The target is a CpXC domain-containing protein from Paenibacillus.

Target sequence: MANAYKVRATCGSPSCAYAHPHDIIRAVNYESSYAMALMLNDIPSYMSCPSCGNDLHFYPFALIEELGT

Starting minibinder sequence: SISVETVIEKLERLMKKLAKDNPDYKITVREDDDKTIIEATFRMKDEEDGEEKEYELEVILDGDDDEIEFDFDTDDKEVLKAFAEFYLEVLS

All structures and binding effects here are computed rather than measured, so they may be mistaken.

## Mutant 1: positions 72 and 84

The starting design, our first reference, receives two mutations: phenylalanine 72 to valine and alanine 84 to valine. Phe72, on the binder's fourth strand, touches target Ile25, Arg26, Ala27, Ser32 and Met36. Ala84, on its second helix, meets target Met39 and Leu40.

Predicted affinity decreases, and no reliable complex emerges. Shrinking one side chain may leave a gap, or enlarging the other may crowd the target.

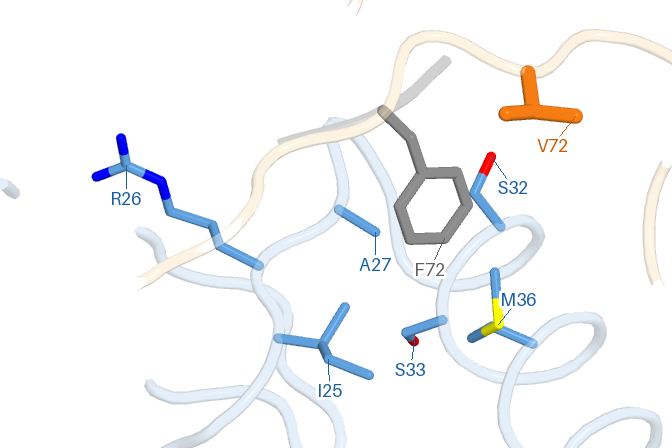
Phenylalanine 72 (gray) to valine (orange), overlaid on the reference pose, with target residues including Ile25 and Met36 in blue. Throughout, dashed lines are the polar contacts of just the one model drawn; the text goes by what most predictions agree on, which may be fewer bonds.

## Mutant 2: position 92

The binder's last residue, which only grazes target Tyr46 and Met47, changes from serine 92 to glutamine.

This is predicted to be harmless, and the reference stays. Gln92 brushes the same pair, suggesting that it adds little at this edge.

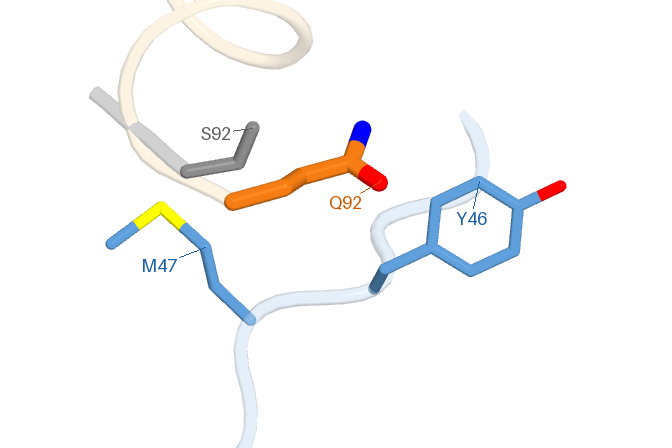
Serine 92 to glutamine, beside target Tyr46 and Met47.

## Mutant 3: positions 62, 70 and 91

This mutant combines aspartate 62 to phenylalanine, phenylalanine 70 to leucine and leucine 91 to methionine. Asp62, on the third strand, has no lasting target contact. Phe70 rests on target Ile25 and pairs backbones with Arg26, while helical Leu91 touches target Ile24 and Met47.

The calculation favors the trio, making it the reference. Phe62 reaches target His22, Leu70 adds a backbone hydrogen bond to Ile24, and Met91 keeps the Met47 contact. Better strand pairing and ring packing may outweigh the loss of salt bridges to target Arg26, though no single mutation can be credited.

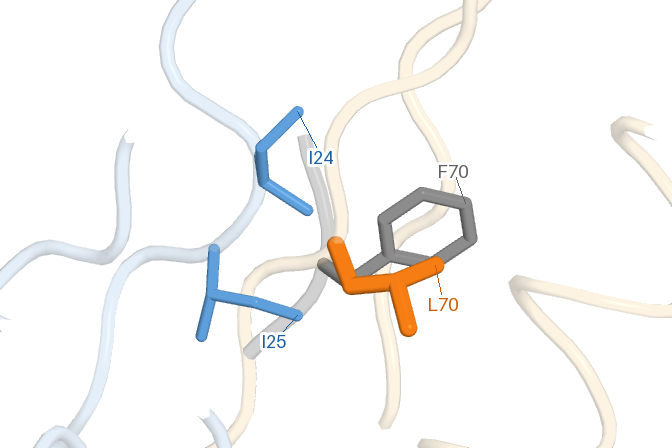
Phenylalanine 70 to leucine, beside target Ile24 and Ile25.

## Mutant 4: positions 69, 70 and 84

Next come glutamate 69 to glutamine, leucine 70 to phenylalanine and alanine 84 to aspartate. Glu69 lies against the target's like-charged Asp23, Leu70 runs along Ile24 to Arg26, and Ala84 touches Met36 and Leu40.

Predicted affinity decreases sharply, leaving the binder's placement uncertain. Burying the charge of Asp84 against a hydrophobic patch is one plausible cause.

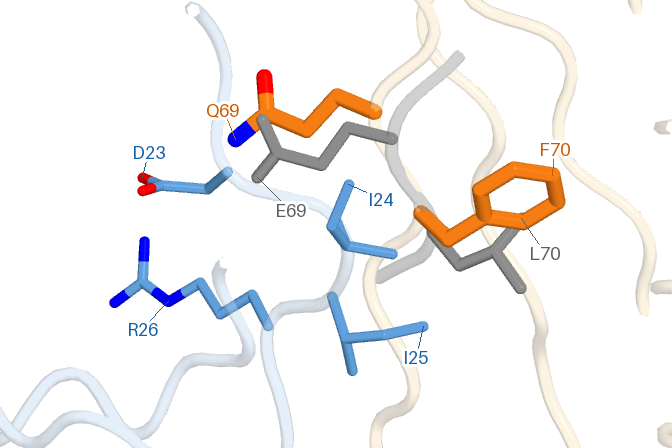
Glutamate 69 to glutamine and leucine 70 to phenylalanine, overlaid on the reference pose near target Asp23 to Arg26.

## Mutant 5: positions 62, 69 and 83

The mutations are phenylalanine 62 to tyrosine, glutamate 69 to leucine and phenylalanine 83 to arginine. Phe62 touches target His22, Glu69 touches target Asp23, and Phe83 only skims target Met36.

The set is predicted to be very damaging, and yields no dependable complex. Phe83 may mainly support the binder's own fold, which a charged arginine could disturb.

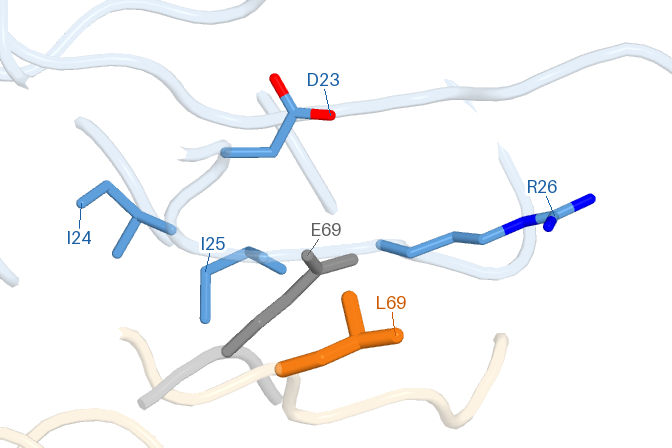
Glutamate 69 to leucine, overlaid on the reference pose near target Asp23 to Arg26.

## Mutant 6: position 88

A lone mutation, leucine 88 to alanine, trims a helix residue that contacts target Leu40, Ile43 and Ser45.

It is predicted to boost binding and joins the reference. Ala88 sits against target Ile43 and Tyr46, while binder Ala84 gains target Met39 and binder Tyr87 gains Tyr46. The smaller side chain probably lets the helix settle more snugly.

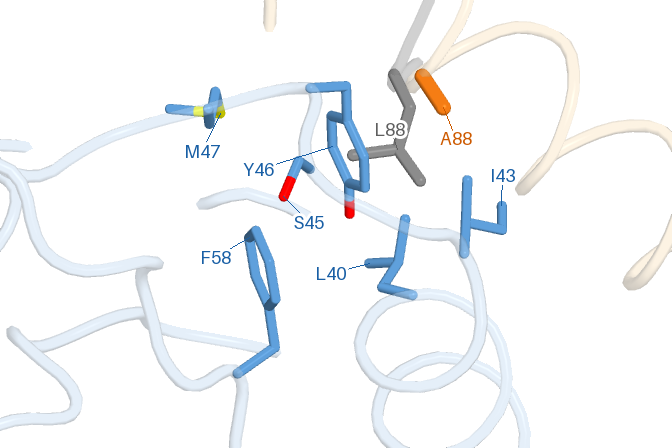
Leucine 88 to alanine, with target residues including Leu40, Ile43 and Tyr46.

## Mutant 7: positions 67, 75 and 84

Here we have glutamate 67 to threonine, aspartate 75 to asparagine and alanine 84 to tyrosine. Glu67 hydrogen-bonds to target His20 and His22, and loop residue Asp75 to target Asn29. Ala84 faces target Met36, Met39 and Leu40.

The calculation strongly disfavors this mutant. Thr67 still reaches both histidines, and Asn75 bonds to target Ser32. Tyr84 adds target Ile43, but binder residues 80, 81 and 88 lose contacts, as though the ring props the helix away.

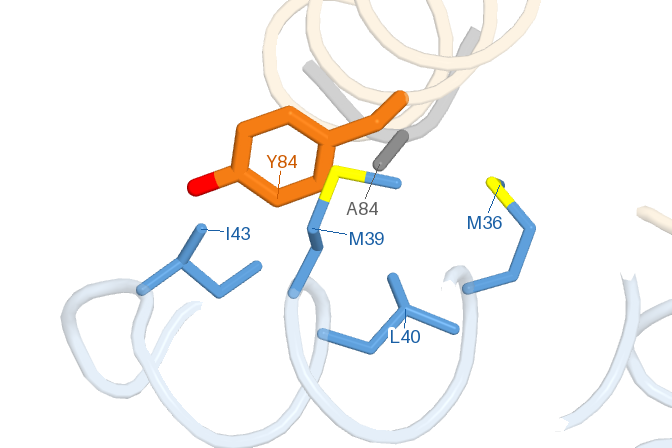
Alanine 84 to tyrosine, among target Met36, Met39, Leu40 and Ile43.

## Mutant 8: positions 69, 70 and 88

This mutant carries glutamate 69 to tyrosine, leucine 70 to isoleucine and alanine 88 to tyrosine. The two strand residues line target Asp23 to Arg26, and Ala88 meets target Ile43 and Tyr46.

Predicted affinity decreases greatly, with no convincing bound arrangement. Since trimming position 88 was favored, a bulky tyrosine there is a reasonable suspect.

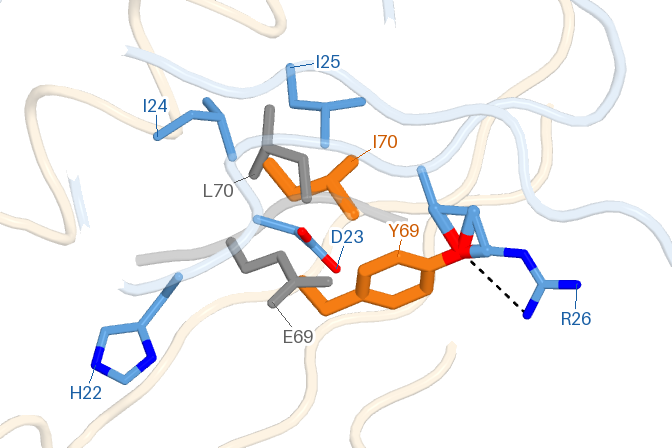
Glutamate 69 to tyrosine and leucine 70 to isoleucine, along target His22 to Arg26.

## Mutant 9: positions 67, 80 and 92

The changes are glutamate 67 to arginine, leucine 80 to isoleucine and serine 92 to glutamate. Glu67 engages target His20 and His22, helical Leu80 covers target Ser32, Met36 and Met39, and Ser92 grazes target Tyr46.

Together they are predicted to diminish binding substantially. Arg67 loses His20, Ile80 trades Met39 for Ala35, and Glu92 finds no steady partner. Binder Phe62 also leaves His22, so the long arginine may disrupt packing around the histidines.

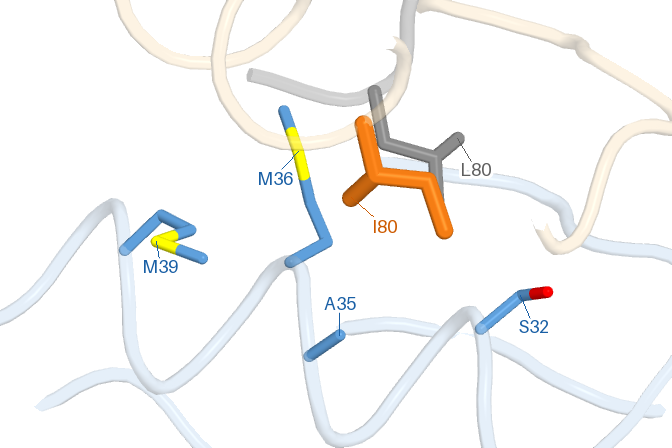
Leucine 80 to isoleucine, facing target Ser32, Ala35, Met36 and Met39.

## Mutant 10: positions 71, 80 and 84

Aspartate 71 to glutamate accompanies leucine 80 to glutamine and alanine 84 to valine. Asp71 leans on target Arg26, while Leu80 and Ala84 share the target helix around Met36 and Met39.

The combination is predicted to be harmful. Glu71 forms a salt bridge with Arg26, Gln80 hydrogen-bonds to target Ser32, and Val84 keeps alanine's partners. However, binder Phe72 loses its backbone bond to Arg26, and the new polar contacts may not repay the weaker strand pairing.

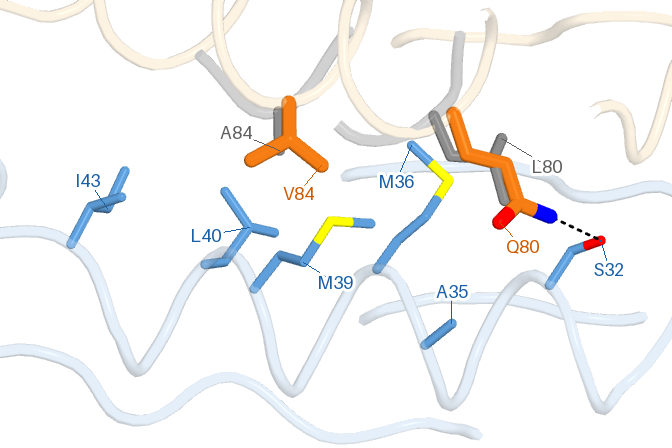
Alanine 84 to valine and leucine 80 to glutamine, near target Ser32, Met36, Met39 and Leu40.

## Mutant 11: position 92

Serine 92 to isoleucine alters the terminal residue, which lightly brushes target Tyr46.

Predicted affinity decreases. Ile92 makes no persistent target contact, and the contacts offer no clear explanation.

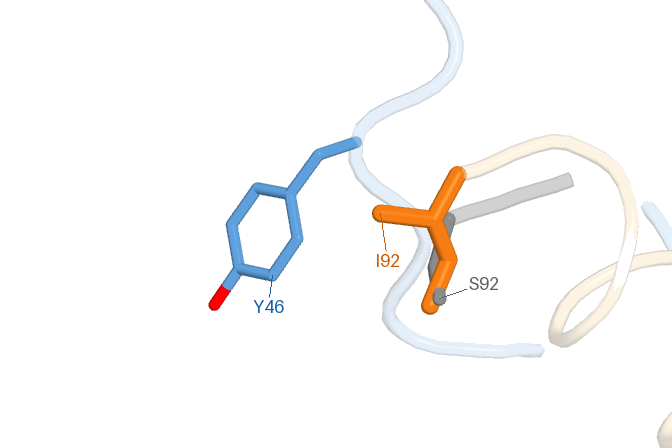
Serine 92 to isoleucine, near target Tyr46.

## Mutant 12: position 80

Leucine 80 to phenylalanine places a ring where the binder meets target Ser32, Met36 and Met39.

This alone is predicted to be highly damaging, and the binder can no longer be placed reliably. The space between the helices is probably too tight for a rigid aromatic group.

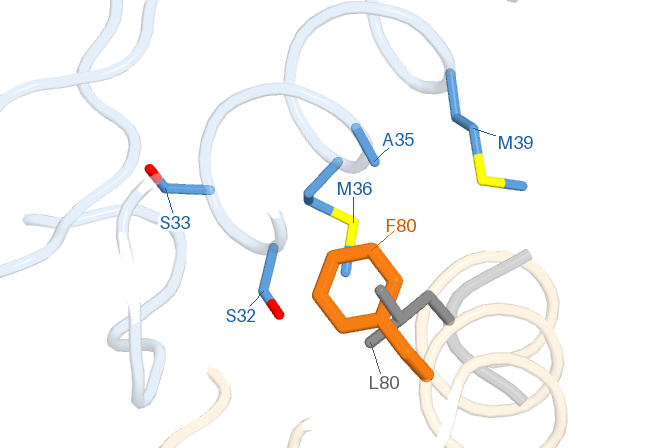
Leucine 80 to phenylalanine, with target residues including Ser32, Met36 and Met39.

## Mutant 13: positions 67 and 72

Two mutations return together: glutamate 67 to threonine and phenylalanine 72 to valine. Glu67 bonds to target His20 and His22. Phe72 touches target Ile25, Ala27 and Met36 and pairs backbones with Arg26.

Predicted affinity increases, giving a new reference. Thr67 contacts both histidines and bonds to His20, while Val72 gives up the ring's packing but keeps the backbone bond. Each mutation previously appeared in a disfavored mutant that also enlarged Ala84, which points suspicion there, although other residues differed too.

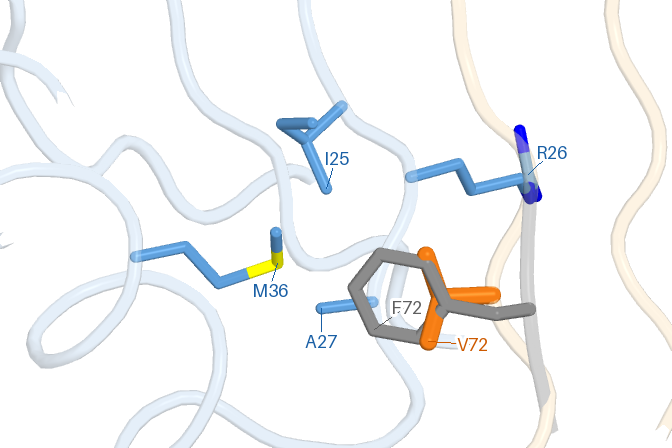
Phenylalanine 72 to valine, beside target Ile25, Arg26, Ala27 and Met36.

## Mutant 14: positions 81 and 84

Lysine 81 to arginine is paired with alanine 84 to valine. Both original residues touch target Met39, and Ala84 also meets Leu40.

The calculation disfavors the pair. Arg81 keeps Met39 and Val84 adds target Met36, but binder Leu80 loses Met39 and Thr67 loses its bond to target His20. Even modest extra bulk may shift the binder.

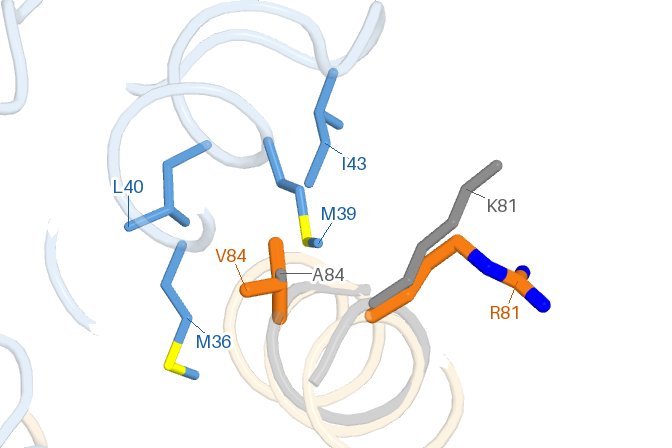
Alanine 84 to valine and lysine 81 to arginine, facing target Met36, Met39, Leu40 and Ile43.

## Mutant 15: position 71

Aspartate 71 to glutamate, now alone, lengthens the side chain resting on target Arg26.

It is predicted to diminish binding. Glu71 still touches Arg26, and binder Glu69 gains a salt bridge to it, while packing on target His22 and Tyr46 is reduced. The longer side chain may nudge the binder out of its best alignment.

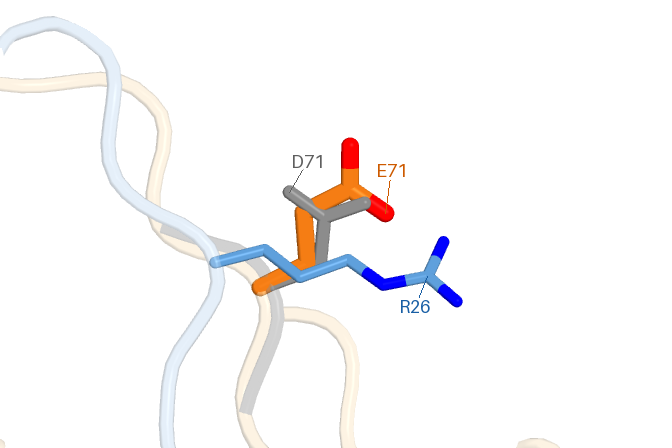
Aspartate 71 to glutamate, next to target Arg26.

## Mutant 16: position 80

Leucine 80 to glutamine puts a polar group at the contact with target Ser32, Met36 and Met39.

The swap is predicted to be tolerated, with no clear gain, so the reference keeps leucine. Gln80 hydrogen-bonds to Ser32 and lies against both methionines. Its flexible chain apparently fits where phenylalanine does not.

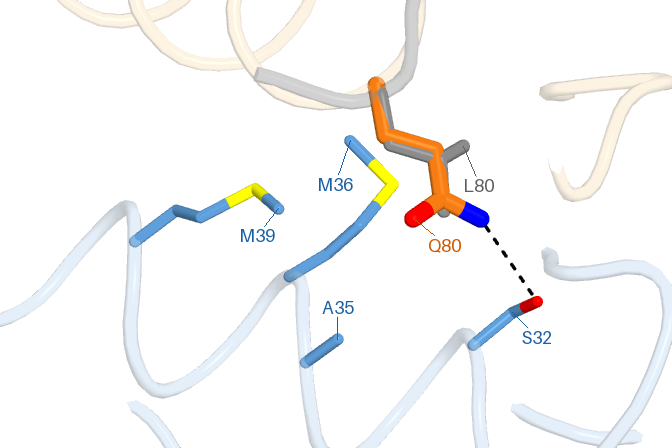
Leucine 80 to glutamine, facing target Ser32, Ala35, Met36 and Met39.

## Mutant 17: positions 1, 80 and 81

This mutant joins serine 1 to aspartate, leucine 80 to glutamine and lysine 81 to arginine. Ser1 has no regular target contact, Leu80 meets target Ser32, Met36 and Met39, and Lys81 shares Met39.

Predicted affinity decreases. Gln80 again bonds to Ser32 and Arg81 gains a salt bridge to target Asp42, but binder Tyr87 and Ala88 lose target Tyr46. With Gln80 neutral alone and residue 1 off the interface, Arg81 is the likeliest cause.

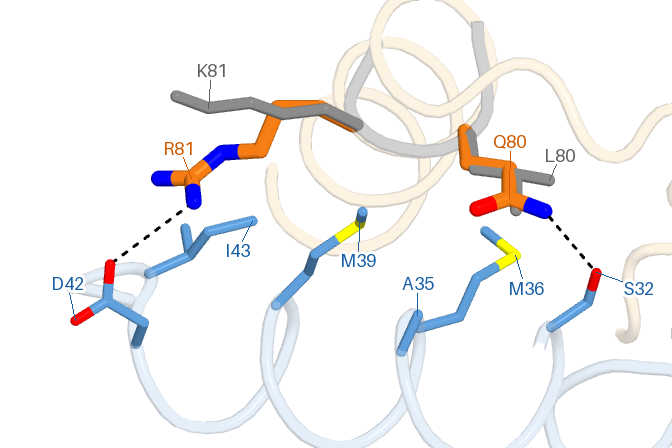
Leucine 80 to glutamine and lysine 81 to arginine, near target Ser32, Met39 and Asp42.

## What the target wants

The best design is mutant 13, predicted to bind far better than the start. It carries Phe62, Leu70 and Met91 from mutant 3, Ala88 from mutant 6, and its own Thr67 and Val72.

Final sequence: SISVETVIEKLERLMKKLAKDNPDYKITVREDDDKTIIEATFRMKDEEDGEEKEYELEVILFGDDDTIELDVDTDDKEVLKAFAEFYAEVMS

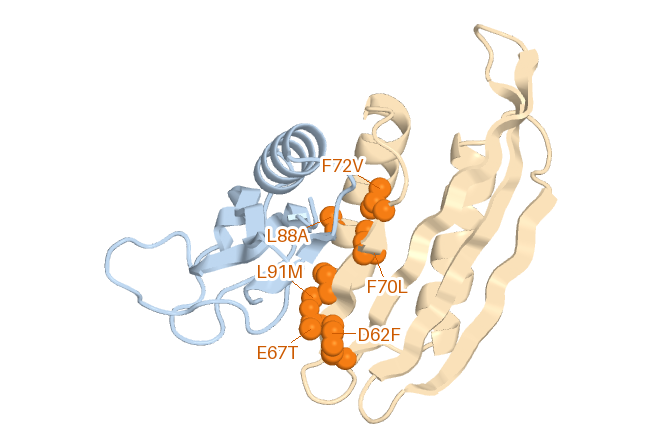
The final complex, with the target pale blue, the binder pale orange and side chains that differ from the start as orange spheres.

The predictions favor a binder strand that pairs with target Ile24 and Arg26 through the backbones of positions 70 and 72, where leucine and valine suffice. Between them, aspartate is preferred to glutamate at 71. Aromatic Phe62 and the short, polar Asp65 and Thr67 gather around target His22, with Thr67 also bonding to His20.

On the binder's helix, the calculation favors alanine at 88 and apparently at 84, and leucine or glutamine at 80 against the target's methionines. Binder Tyr87 and Met91 supply hydrophobic packing around target Met47, and Lys77 forms a salt bridge with target Glu31.

The predictions argue against phenylalanine at 80 and isoleucine at 92. Larger residues at 84, tyrosine at 88, replacements for Glu69 and arginine at 67, 81 or 83 also look risky, though these appear only in combinations. Overall, a close helix fit and intact strand pairing seem to matter more than extra bulk or salt bridges.